This nanobody covers a patch of the target built from the ends of two helices, a neighbouring strand and the loops between them. Much of the patch is greasy, with alanines, prolines and aromatic rings, but charged groups sit at its edge. The target is a polyketide cyclase from Kribbella, possibly one domain of the full protein. Every structure and every verdict here comes from computation; nothing has been tested at the bench.

Target sequence: MTAHQTFTVRHVLEVPPAQVFWAFADPAAKAAWSLGPADWKPHYELDLRVGGHEIFSGGPPGGEVHTIEARYLDVVADERIIYAYDVRVDDTRAVAALATIQFTPTPPGTTITWTEQAAFLHDGDHSLFQRHLRNVVRSLARYLAPA

Starting nanobody sequence: QVQLVESGGGLVQAGGSLRLSCAASGRISDRDAMGWFRQAPGKEREIVGAIFGSLGKTYYADSVRGRVTISRDYAQNTVYLQMNSLKPEDTAVYYCAAIIVRKIPGSGATRVTWYWGQGTQVTVSS

Predicted starting complex, target first:
């Protein structure tokens, strides 16, 4: 059964749009705030440009391997990122999605609006997907917070 | 390949201070990040703090904010964690980590690799 959901997380960040965009563009930063537990030793590749790819593969030792492959469809510096991706768990595709991330100036900071449009390719409780997005945005906010 | 060696752990009284060091072998650039994680008995590994070279940004977990300071010596490839006002709940194995950024040859993509030290024990007695 295929189920579809659209949900949006909106959050005010305490830094200007260029600094928020940098957190997505800098590979070390992106890995630090956006990836799961670091002891998973994930494989990660980033090419933030239209037509570029982002690849994550990892999981708990001895457990299921999660693979996320994304292709960037739109990248406007300091303003917007759009990408399509899928999530596989042990080579079984579980999610196909479009992500739209907008950075709106709200001086002295930025409002990030992160919208996910997802197709879930199996039955189950899909509320974890929305909770994960909120946790990721919270992690980004903490990473960007002033010292 | 990057190897990380932690030092400076040990037994300390509550309220005391310790300075942990992590020396890296291999090339680490100013685009790379270094940081500290800890794992207490029966708990998941958690970040303590990190330093990112490209913006000089430091990041600290709420549980230690105001009590720890991360600094980096780029010439010595070493990161330090100064911990003050230590509490028994700070007892854990502390791990140094590096996030290493390398361009993939013949590609526009960048590969990110995590490296870990073997850890150093910090024990805070009451």
């Amino acid at each position: 059964m295929t189920a579809h959901q659209t949900f949006t997380v909106r959050h005010v960040l305490e830094v200007p749009p260029a600094q928020v965009f940098w957190a997505f563009a800098d590979p070390a930063a992106k890995a630090a705030w956006s990836l799961g537990p670091a002891d998973w030793k994930p494989h990660y590749e980033l090419d933030l440009r239209v037509g570029g790819h982002e690849i994550f593969s990892g999981g708990p030792p001895g457990g299921e391997v999660h693979t996320i492959e994304a292709r960037y469809l739109d990248v406007v510096a300091d303003e917007r990122i759009i990408y399509a991706y899928d999530v596989r768990v042990d080579d079984t595709r579980a999610v196909a999605a479009l992500a739209t991330i907008q950075f709106t100036p709200t001086p002295p900071g930025t409002t990030i609006t992160w919208t996910e449009q997802a197709a879930f390719l199996h039955d189950g409780d899909h509320s974890l997907f929305q909770r994960h997005l909120r946790n990721v945005v919270r992690s980004l906010a903490r990473y960007l917070a002033p010292a | 390949q990057v190897q990380l060696v932690e030092s400076g752990g040990g037994l300390v009284q509550a309220g005391g201070s310790l300075r942990l060091s992590c020396a890296a072998s291999g090339r680490i650039s100013d685009r790379d990040a270094m940081g500290w994680f800890r794992q207490a008995p029966g708990k998941e590994r958690e970040i303590v703090g990190a330093i990112f070279g490209s913006l000089g940004k430091t990041y600290y977990a709420d549980s230690v904010r105001g009590r720890v300071t991360i600094s980096r010596d780029y010439a010595q490839n070493t990161v330090y964690l100064q911990m003050n006002s230590l509490k028994p709940e700070d007892t854990a194995v502390y791990y140094c980590a590096a996030i290493i950024v390398r361009k993939i040859p013949g590609s526009g993509a960048t590969r990110v690799t995590w490296y870990w030290g073997q850890g150093t024990q910090v024990t805070v007695s009451s």

Residues are counted straight along each chain, not by an antibody scheme. All swaps are in the nanobody, whose binding loops are CDR1, CDR2 and CDR3. At the start, CDR3 does most of the work: V101 lies on the target's P27 and A28, R111 pairs with the target's E45, and W114 covers A31, A38 and P42. CDR2 adds F52, L55, K57 and Y59, which meet the helices around W22 and Y143.

## T58Y and G108D

What happens when CDR2 gains a tyrosine through T58Y and CDR3 gains an acid through G108D? Predicted affinity is about level, and the working design stays as it is. D108 forms a salt bridge with the target's R49, where G108 only brushed L46 and D47. Y58 finds no lasting partner, and framework W116 loses A38. The new charge pair may be offset by D108 sitting close to another acid, D47.

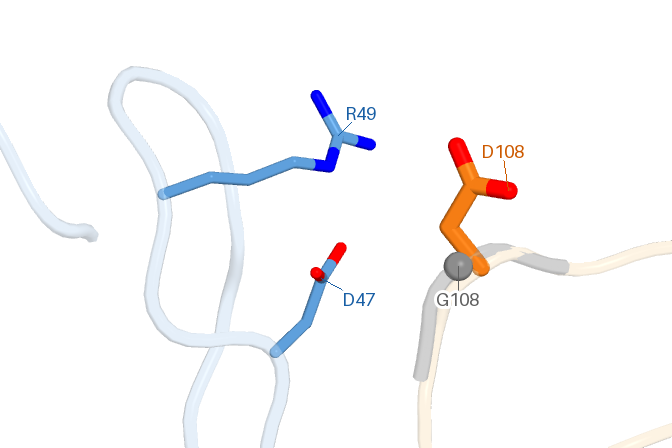
Close-up of G108D, with the old side chain in gray, the new one in orange and target residues D47 and R49 in blue. In every panel, a dashed line is a polar contact in that particular model; the description keeps to bonds found in a majority of the models.

## V101A

Can V101, in CDR3, be trimmed to alanine? The modelled interface neither improves nor deteriorates noticeably, so V101A is not carried forward. V101 rests against the target's P27 and A28; A101 only grazes them, and W116 again loses A38. Alanine is nonpolar like valine but smaller, which probably explains the thinner contact. At this stage the loss costs little.

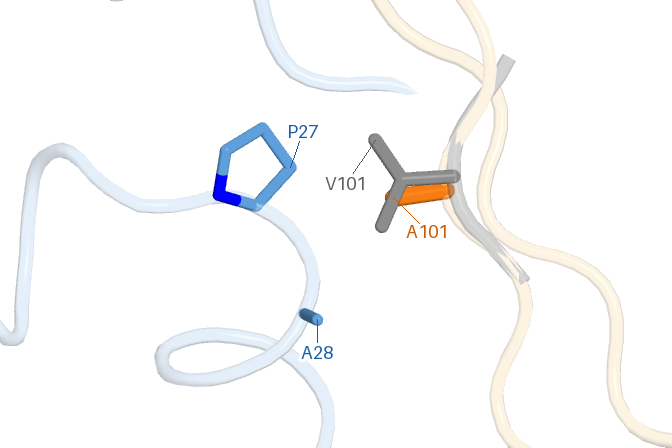
Close-up of V101A, with target residues P27 and A28.

## K57Y and V101A

Does the answer change if V101A is joined by K57Y in CDR2? Yes: predicted affinity is lower, and the working design is kept. K57 packs against the target's L144, but Y57 settles on nothing, and nearby Y59 loses Y143. A101 touches P27 and A28 as lightly as before. Since V101A alone is about level in this same background, suspicion falls on K57Y, or on the two together. An aromatic ring is evidently not enough by itself at this position.

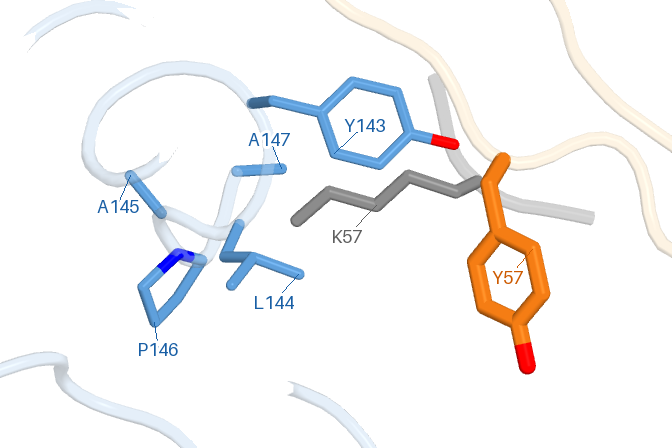
Close-up of K57Y, with target residues Y143, L144, A145, P146 and A147.

## L55M and G108T

What do L55M, in CDR2, and G108T, in CDR3, do as a pair? The modelled interface improves, and both swaps enter the working design. T108 hydrogen-bonds to the target's D47 and R49 and packs on R49, where glycine had no side chain to offer. M55, by contrast, loses the steady contact that L55 had with W22. The contacts therefore point towards T108 as the likelier source of the gain, though neither swap is tried alone.

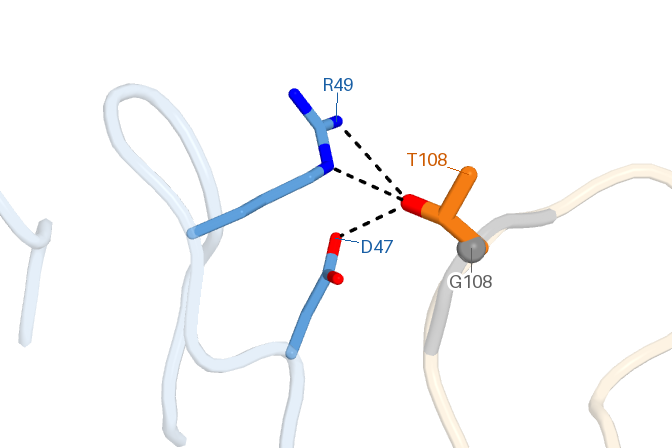
Close-up of G108T, with target residues D47 and R49.

## F52S and I104V

Is there anything to gain from smaller side chains, with F52S in CDR2 and I104V in CDR3? Predicted affinity is higher, and this pair is carried forward too. On paper the direct exchange looks thin: F52 gives up its packing on A28, A32 and Y143 for a hydrogen bond from S52 to Y143, and V104 touches E45 more lightly than I104 did. The neighbours do better. S54 hydrogen-bonds to W22, K57 regains L144, and I99 reaches A31. Perhaps the smaller groups let these neighbours settle, but the two swaps cannot be separated here.

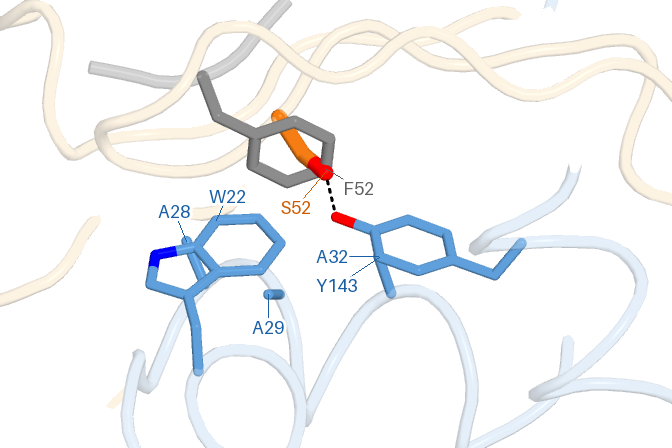
Close-up of F52S, with target residues W22, A28, A29, A32 and Y143.

## R31K and R111D

How does the design respond to R31K in CDR1 and R111D in CDR3? Predicted affinity is far lower, and the model no longer places the nanobody reliably on the target. The working design stands. R111 packs on the target's H43 and E45 and forms a salt bridge with E45. An aspartate there would set negative against negative, a likely cause of the collapse. R31 merely brushes A28, and R31K keeps the positive charge, so it seems the lesser suspect.

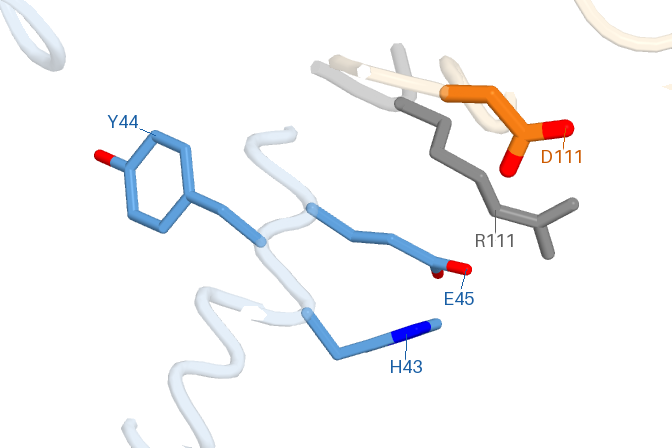
Close-up of R111D, laid onto the earlier design's pose, with target residues H43, Y44 and E45.

## S54L and T108Y

What if two small polar residues grow, through S54L in CDR2 and T108Y in CDR3? The modelled interface deteriorates badly, and neither swap is kept. S54 hydrogen-bonds to the target's W22 and D26; L54 holds nothing steadily. T108 bonds to D47 and R49, while Y108 only packs on R49. K57 loses W22, I99 loses A31 and A109 loses D47, against one new bond from W116 to the backbone of W40. Leucine's side chain cannot hydrogen-bond, which probably accounts for part of the damage; the share due to each swap is unknown.

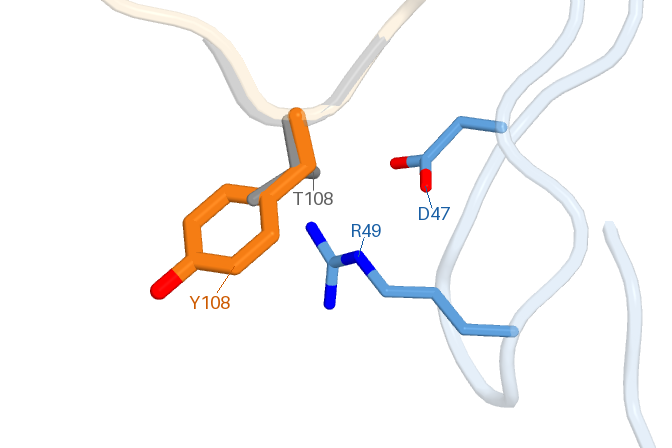
Close-up of T108Y, with target residues D47 and R49.

## W114Y

Can a tyrosine stand in for W114, near the end of CDR3? Predicted affinity is lower, so the tryptophan remains. The contacts do not readily say why. Y114 hydrogen-bonds to the backbone of the target's A31 and packs on L35, A38 and P42, and F37 gains A38; the only listed loss elsewhere is I99 on A31. Tyrosine has a smaller ring system than tryptophan, which may matter, but that is a guess. As a lone swap, though, this assigns the drop clearly to position 114.

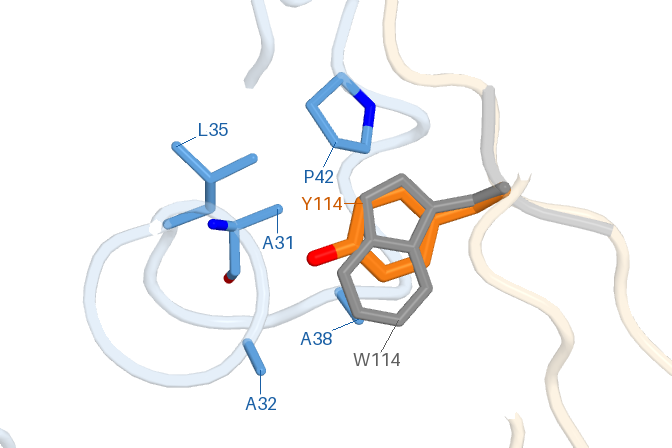
Close-up of W114Y, with target residues A31, A32, L35, A38 and P42.

## S52V and V112I

Do two more aliphatic side chains help, with S52V in CDR2 and V112I in CDR3? Predicted affinity barely moves, and the working design is unchanged. V52 drops the hydrogen bond to Y143 but packs on A28, A29, A32 and Y143. I112 keeps P27 and Y44, adds A31, and retains the backbone-to-backbone bond with Y44. Valine and isoleucine are chemically close, so an even result at 112 is unsurprising.

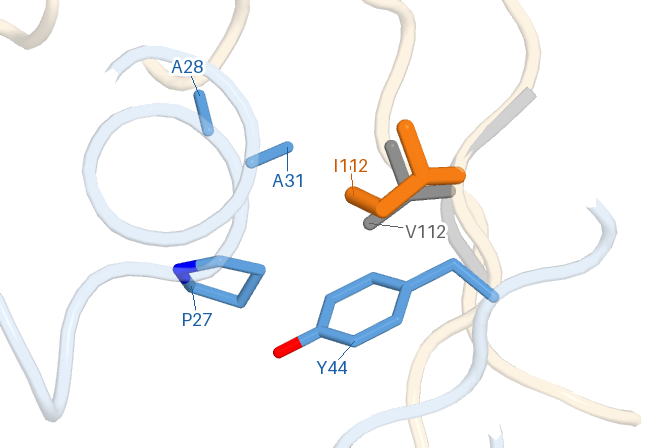
Close-up of V112I, with target residues P27, A28, A31 and Y44.

## G53A and V104Y

What follows from adding a methyl group with G53A in CDR2 and a large ring with V104Y in CDR3? Predicted affinity falls a long way, and both swaps are dropped. Locally, Y104 looks attractive: it packs on the target's E45 and hydrogen-bonds to it, where V104 only skims it. But R111 loses its salt bridge with that same E45, S54 loses D26 and I99 loses A31. One inference is that the bulkier tyrosine disturbs the charge pair beside it. G53A also removes some light contacts, so the blame stays shared.

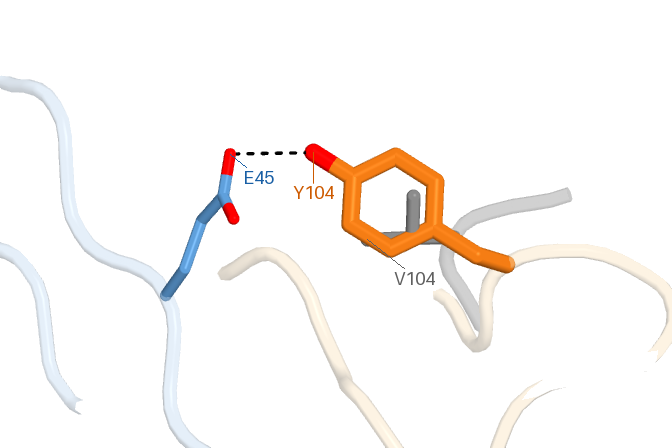
Close-up of V104Y, with target residue E45.

## K57H

How does K57H, a single swap in CDR2, compare? The modelled interface improves, and H57 joins the working design. K57 packs on the target's W22, Y143 and L144 and hydrogen-bonds to the backbone of L144 and A145. H57 keeps W22 and Y143 and bonds to the backbone of Y143 instead, while W114 gains L35. The count of contacts does not explain the gain. Histidine does combine an aromatic ring with hydrogen-bonding ability, which plausibly suits a site lined by W22 and Y143.

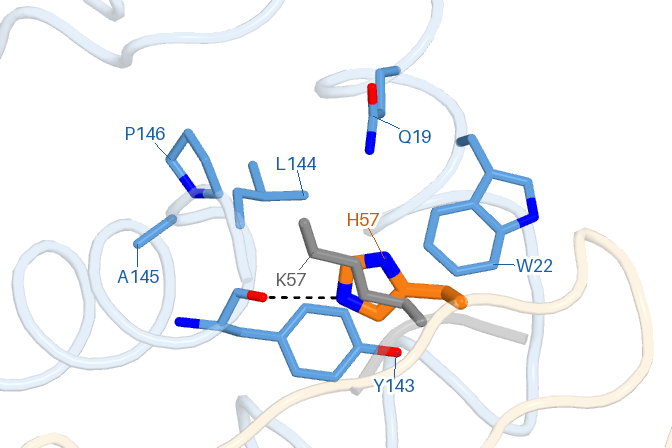
Close-up of K57H, with target residues Q19, W22, Y143, L144, A145 and P146.

## S52F and T108S

What if phenylalanine returns to CDR2 through S52F, while T108S trims CDR3? Predicted affinity is about the same, and the working design stays put. F52 packs on the target's A28, A29, A32 and Y143, well beyond the light touch of S52 on W22 and Y143. W114, however, loses A31 and L35. S108 still hydrogen-bonds to D47 and R49, presumably because serine keeps threonine's hydroxyl group.

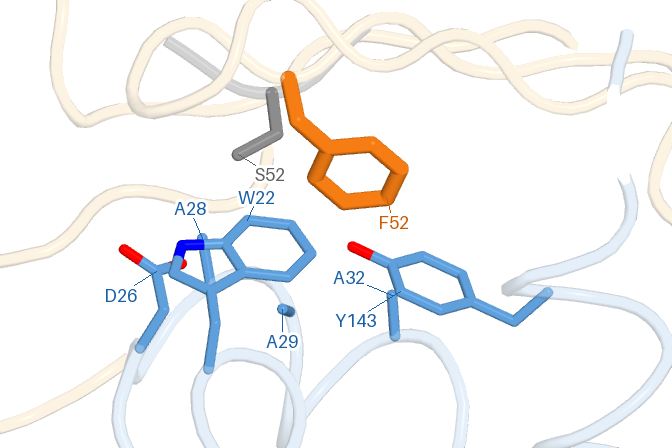
Close-up of S52F, with target residues W22, D26, A28, A29, A32 and Y143.

## S52F and V101A

And if S52F is paired with V101A in CDR3 instead? This time predicted affinity is lower, and neither swap is adopted. F52 packs broadly, on W22, A28, A29, A32 and Y143, yet A101 keeps only a faint touch on P27 where V101 packed on both P27 and A28. The shrunken nonpolar contact at 101 may be what the extra ring fails to repay, though this pair alone cannot prove it.

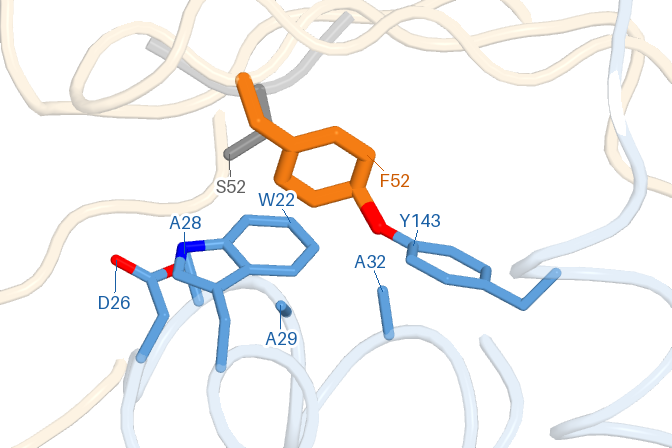
Close-up of S52F beside V101A, with target residues W22, D26, A28, A29, A32 and Y143.

## D32S and V112E

Can the design absorb D32S in CDR1 and V112E in CDR3? The modelled interface deteriorates severely, with no dependable placement on the target, and the working design holds. V112 packs on P27 and Y44 and shares a backbone-to-backbone bond with Y44. Glutamate brings a negative charge to this largely nonpolar spot, the probable source of trouble. D32 only grazes A28, but its removal cannot be excluded as a contributor.

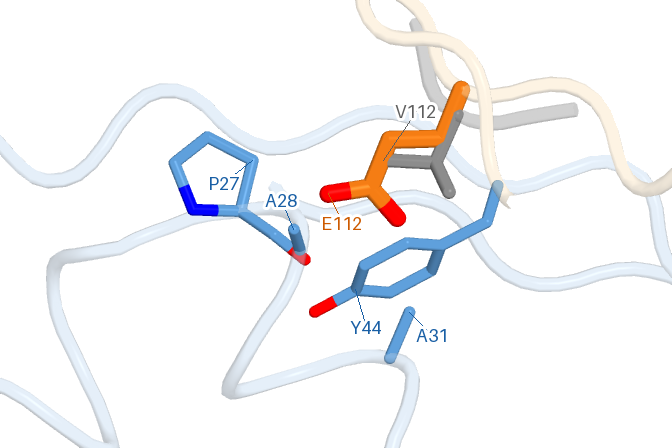
Close-up of V112E, laid onto the earlier design's pose, with target residues P27, A28, A31 and Y44.

## S29F and T58I

What do greasier residues bring at the margins, with S29F in CDR1 and T58I in CDR2? Predicted affinity is essentially unchanged, and so is the working design. F29 makes no steady contact, just like S29. I58 lightly touches the target's A147, and the backbone of S54 gains a bond to D26. Both positions seem too far out for side-chain chemistry to count for much.

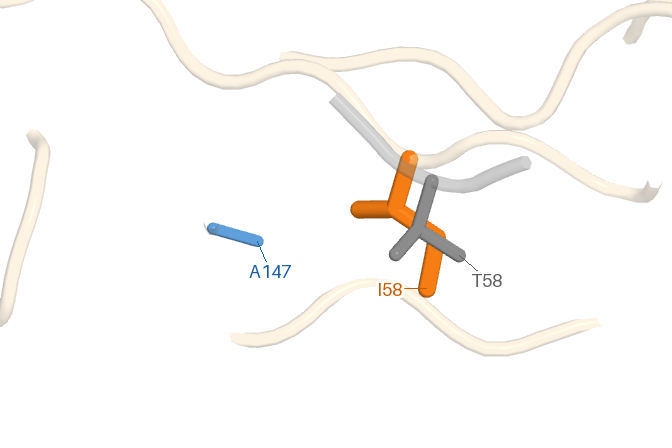
Close-up of T58I, with target residue A147.

## G53P and V101A

Does G53P in CDR2 alter the picture for V101A? Predicted affinity is lower, and both swaps are left behind. Neither G53 nor P53 holds a steady contact, while A101 again only brushes P27. Elsewhere, H57 loses W22 and Y60 loses A147. Proline restricts the backbone, so it may shift CDR2, but the thinner contact at 101 could equally contribute.

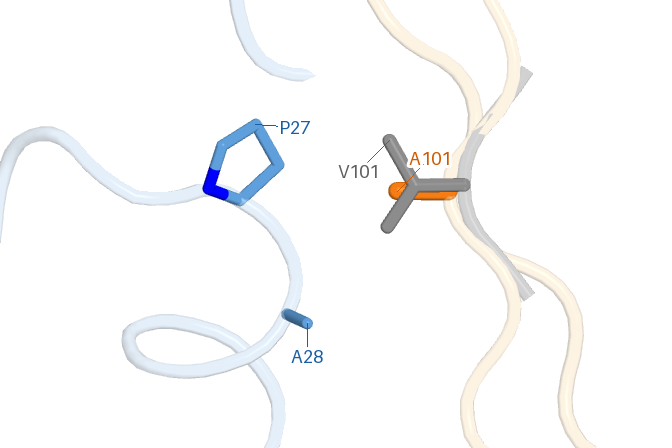
Close-up of V101A beside G53P, with target residues P27 and A28.

## S52F

What does S52F do by itself in CDR2? The modelled interface is about as good as before, and S52 is retained. F52 packs on the target's W22, A28, A29, A32 and Y143, but H57 loses Y143 and W114 loses L35, a trade that may explain the balance. The result also sharpens an earlier one: with S52F level alone and lower beside V101A, the alanine looks costly in this background.

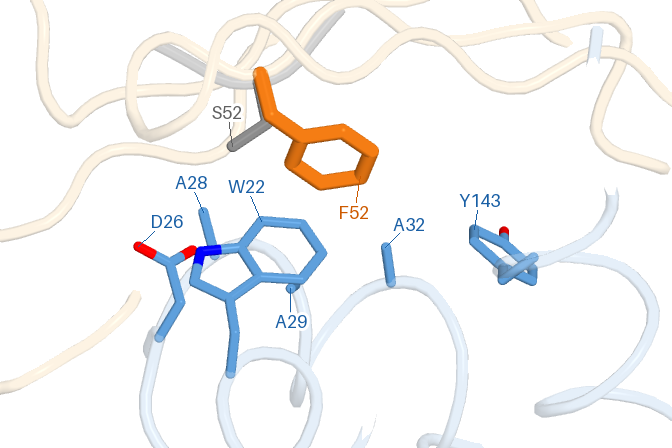
Close-up of S52F alone, with target residues W22, D26, A28, A29, A32 and Y143.

## The design that stands

Which design ends up best? It is the one reached with K57H, carrying F52S, L55M, K57H, I104V and G108T. Its predicted affinity is far higher than that of the starting design.

Final nanobody sequence: QVQLVESGGGLVQAGGSLRLSCAASGRISDRDAMGWFRQAPGKEREIVGAISGSMGHTYYADSVRGRVTISRDYAQNTVYLQMNSLKPEDTAVYYCAAIIVRKVPGSTATRVTWYWGQGTQVTVSS

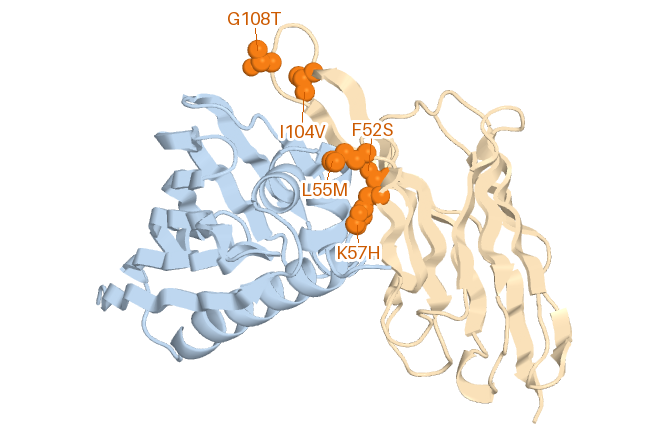
The whole final complex, with the target in pale blue, the nanobody in pale orange and the side chains that differ from the start as orange spheres.

## What this target wants from a binder

Where does the interface live, and what does each position ask for? The predictions favor a CDR3 that is nonpolar at its centre and polar at its edges. Valine suits 101, against P27 and A28; alanine is tolerated at first but looks costly later. Valine or isoleucine suits 112, and tryptophan is preferred to tyrosine at 114. Arginine at 111 answers E45. At 108, a small hydroxyl side chain reaches D47 and R49.

In CDR2, histidine at 57 is the clearest gain, since it is tested alone. Serine at 54 offers polar contact with W22 and D26. Position 52 is forgiving: serine, valine and phenylalanine come out similar in the later designs. Positions 29 and 58 appear to matter little. Y59 and T110 hold contacts throughout the final interface but are never varied.

What is best avoided? The predictions speak against acids at 111 and 112, and against tyrosine at 104 or 108, though each of these was tried with a partner swap. Tyrosine at 57 also looks unfavorable. Position 53 remains unsettled, because alanine and proline there always came with another change. The broader lesson is that a new contact is worth having only if its neighbours keep theirs.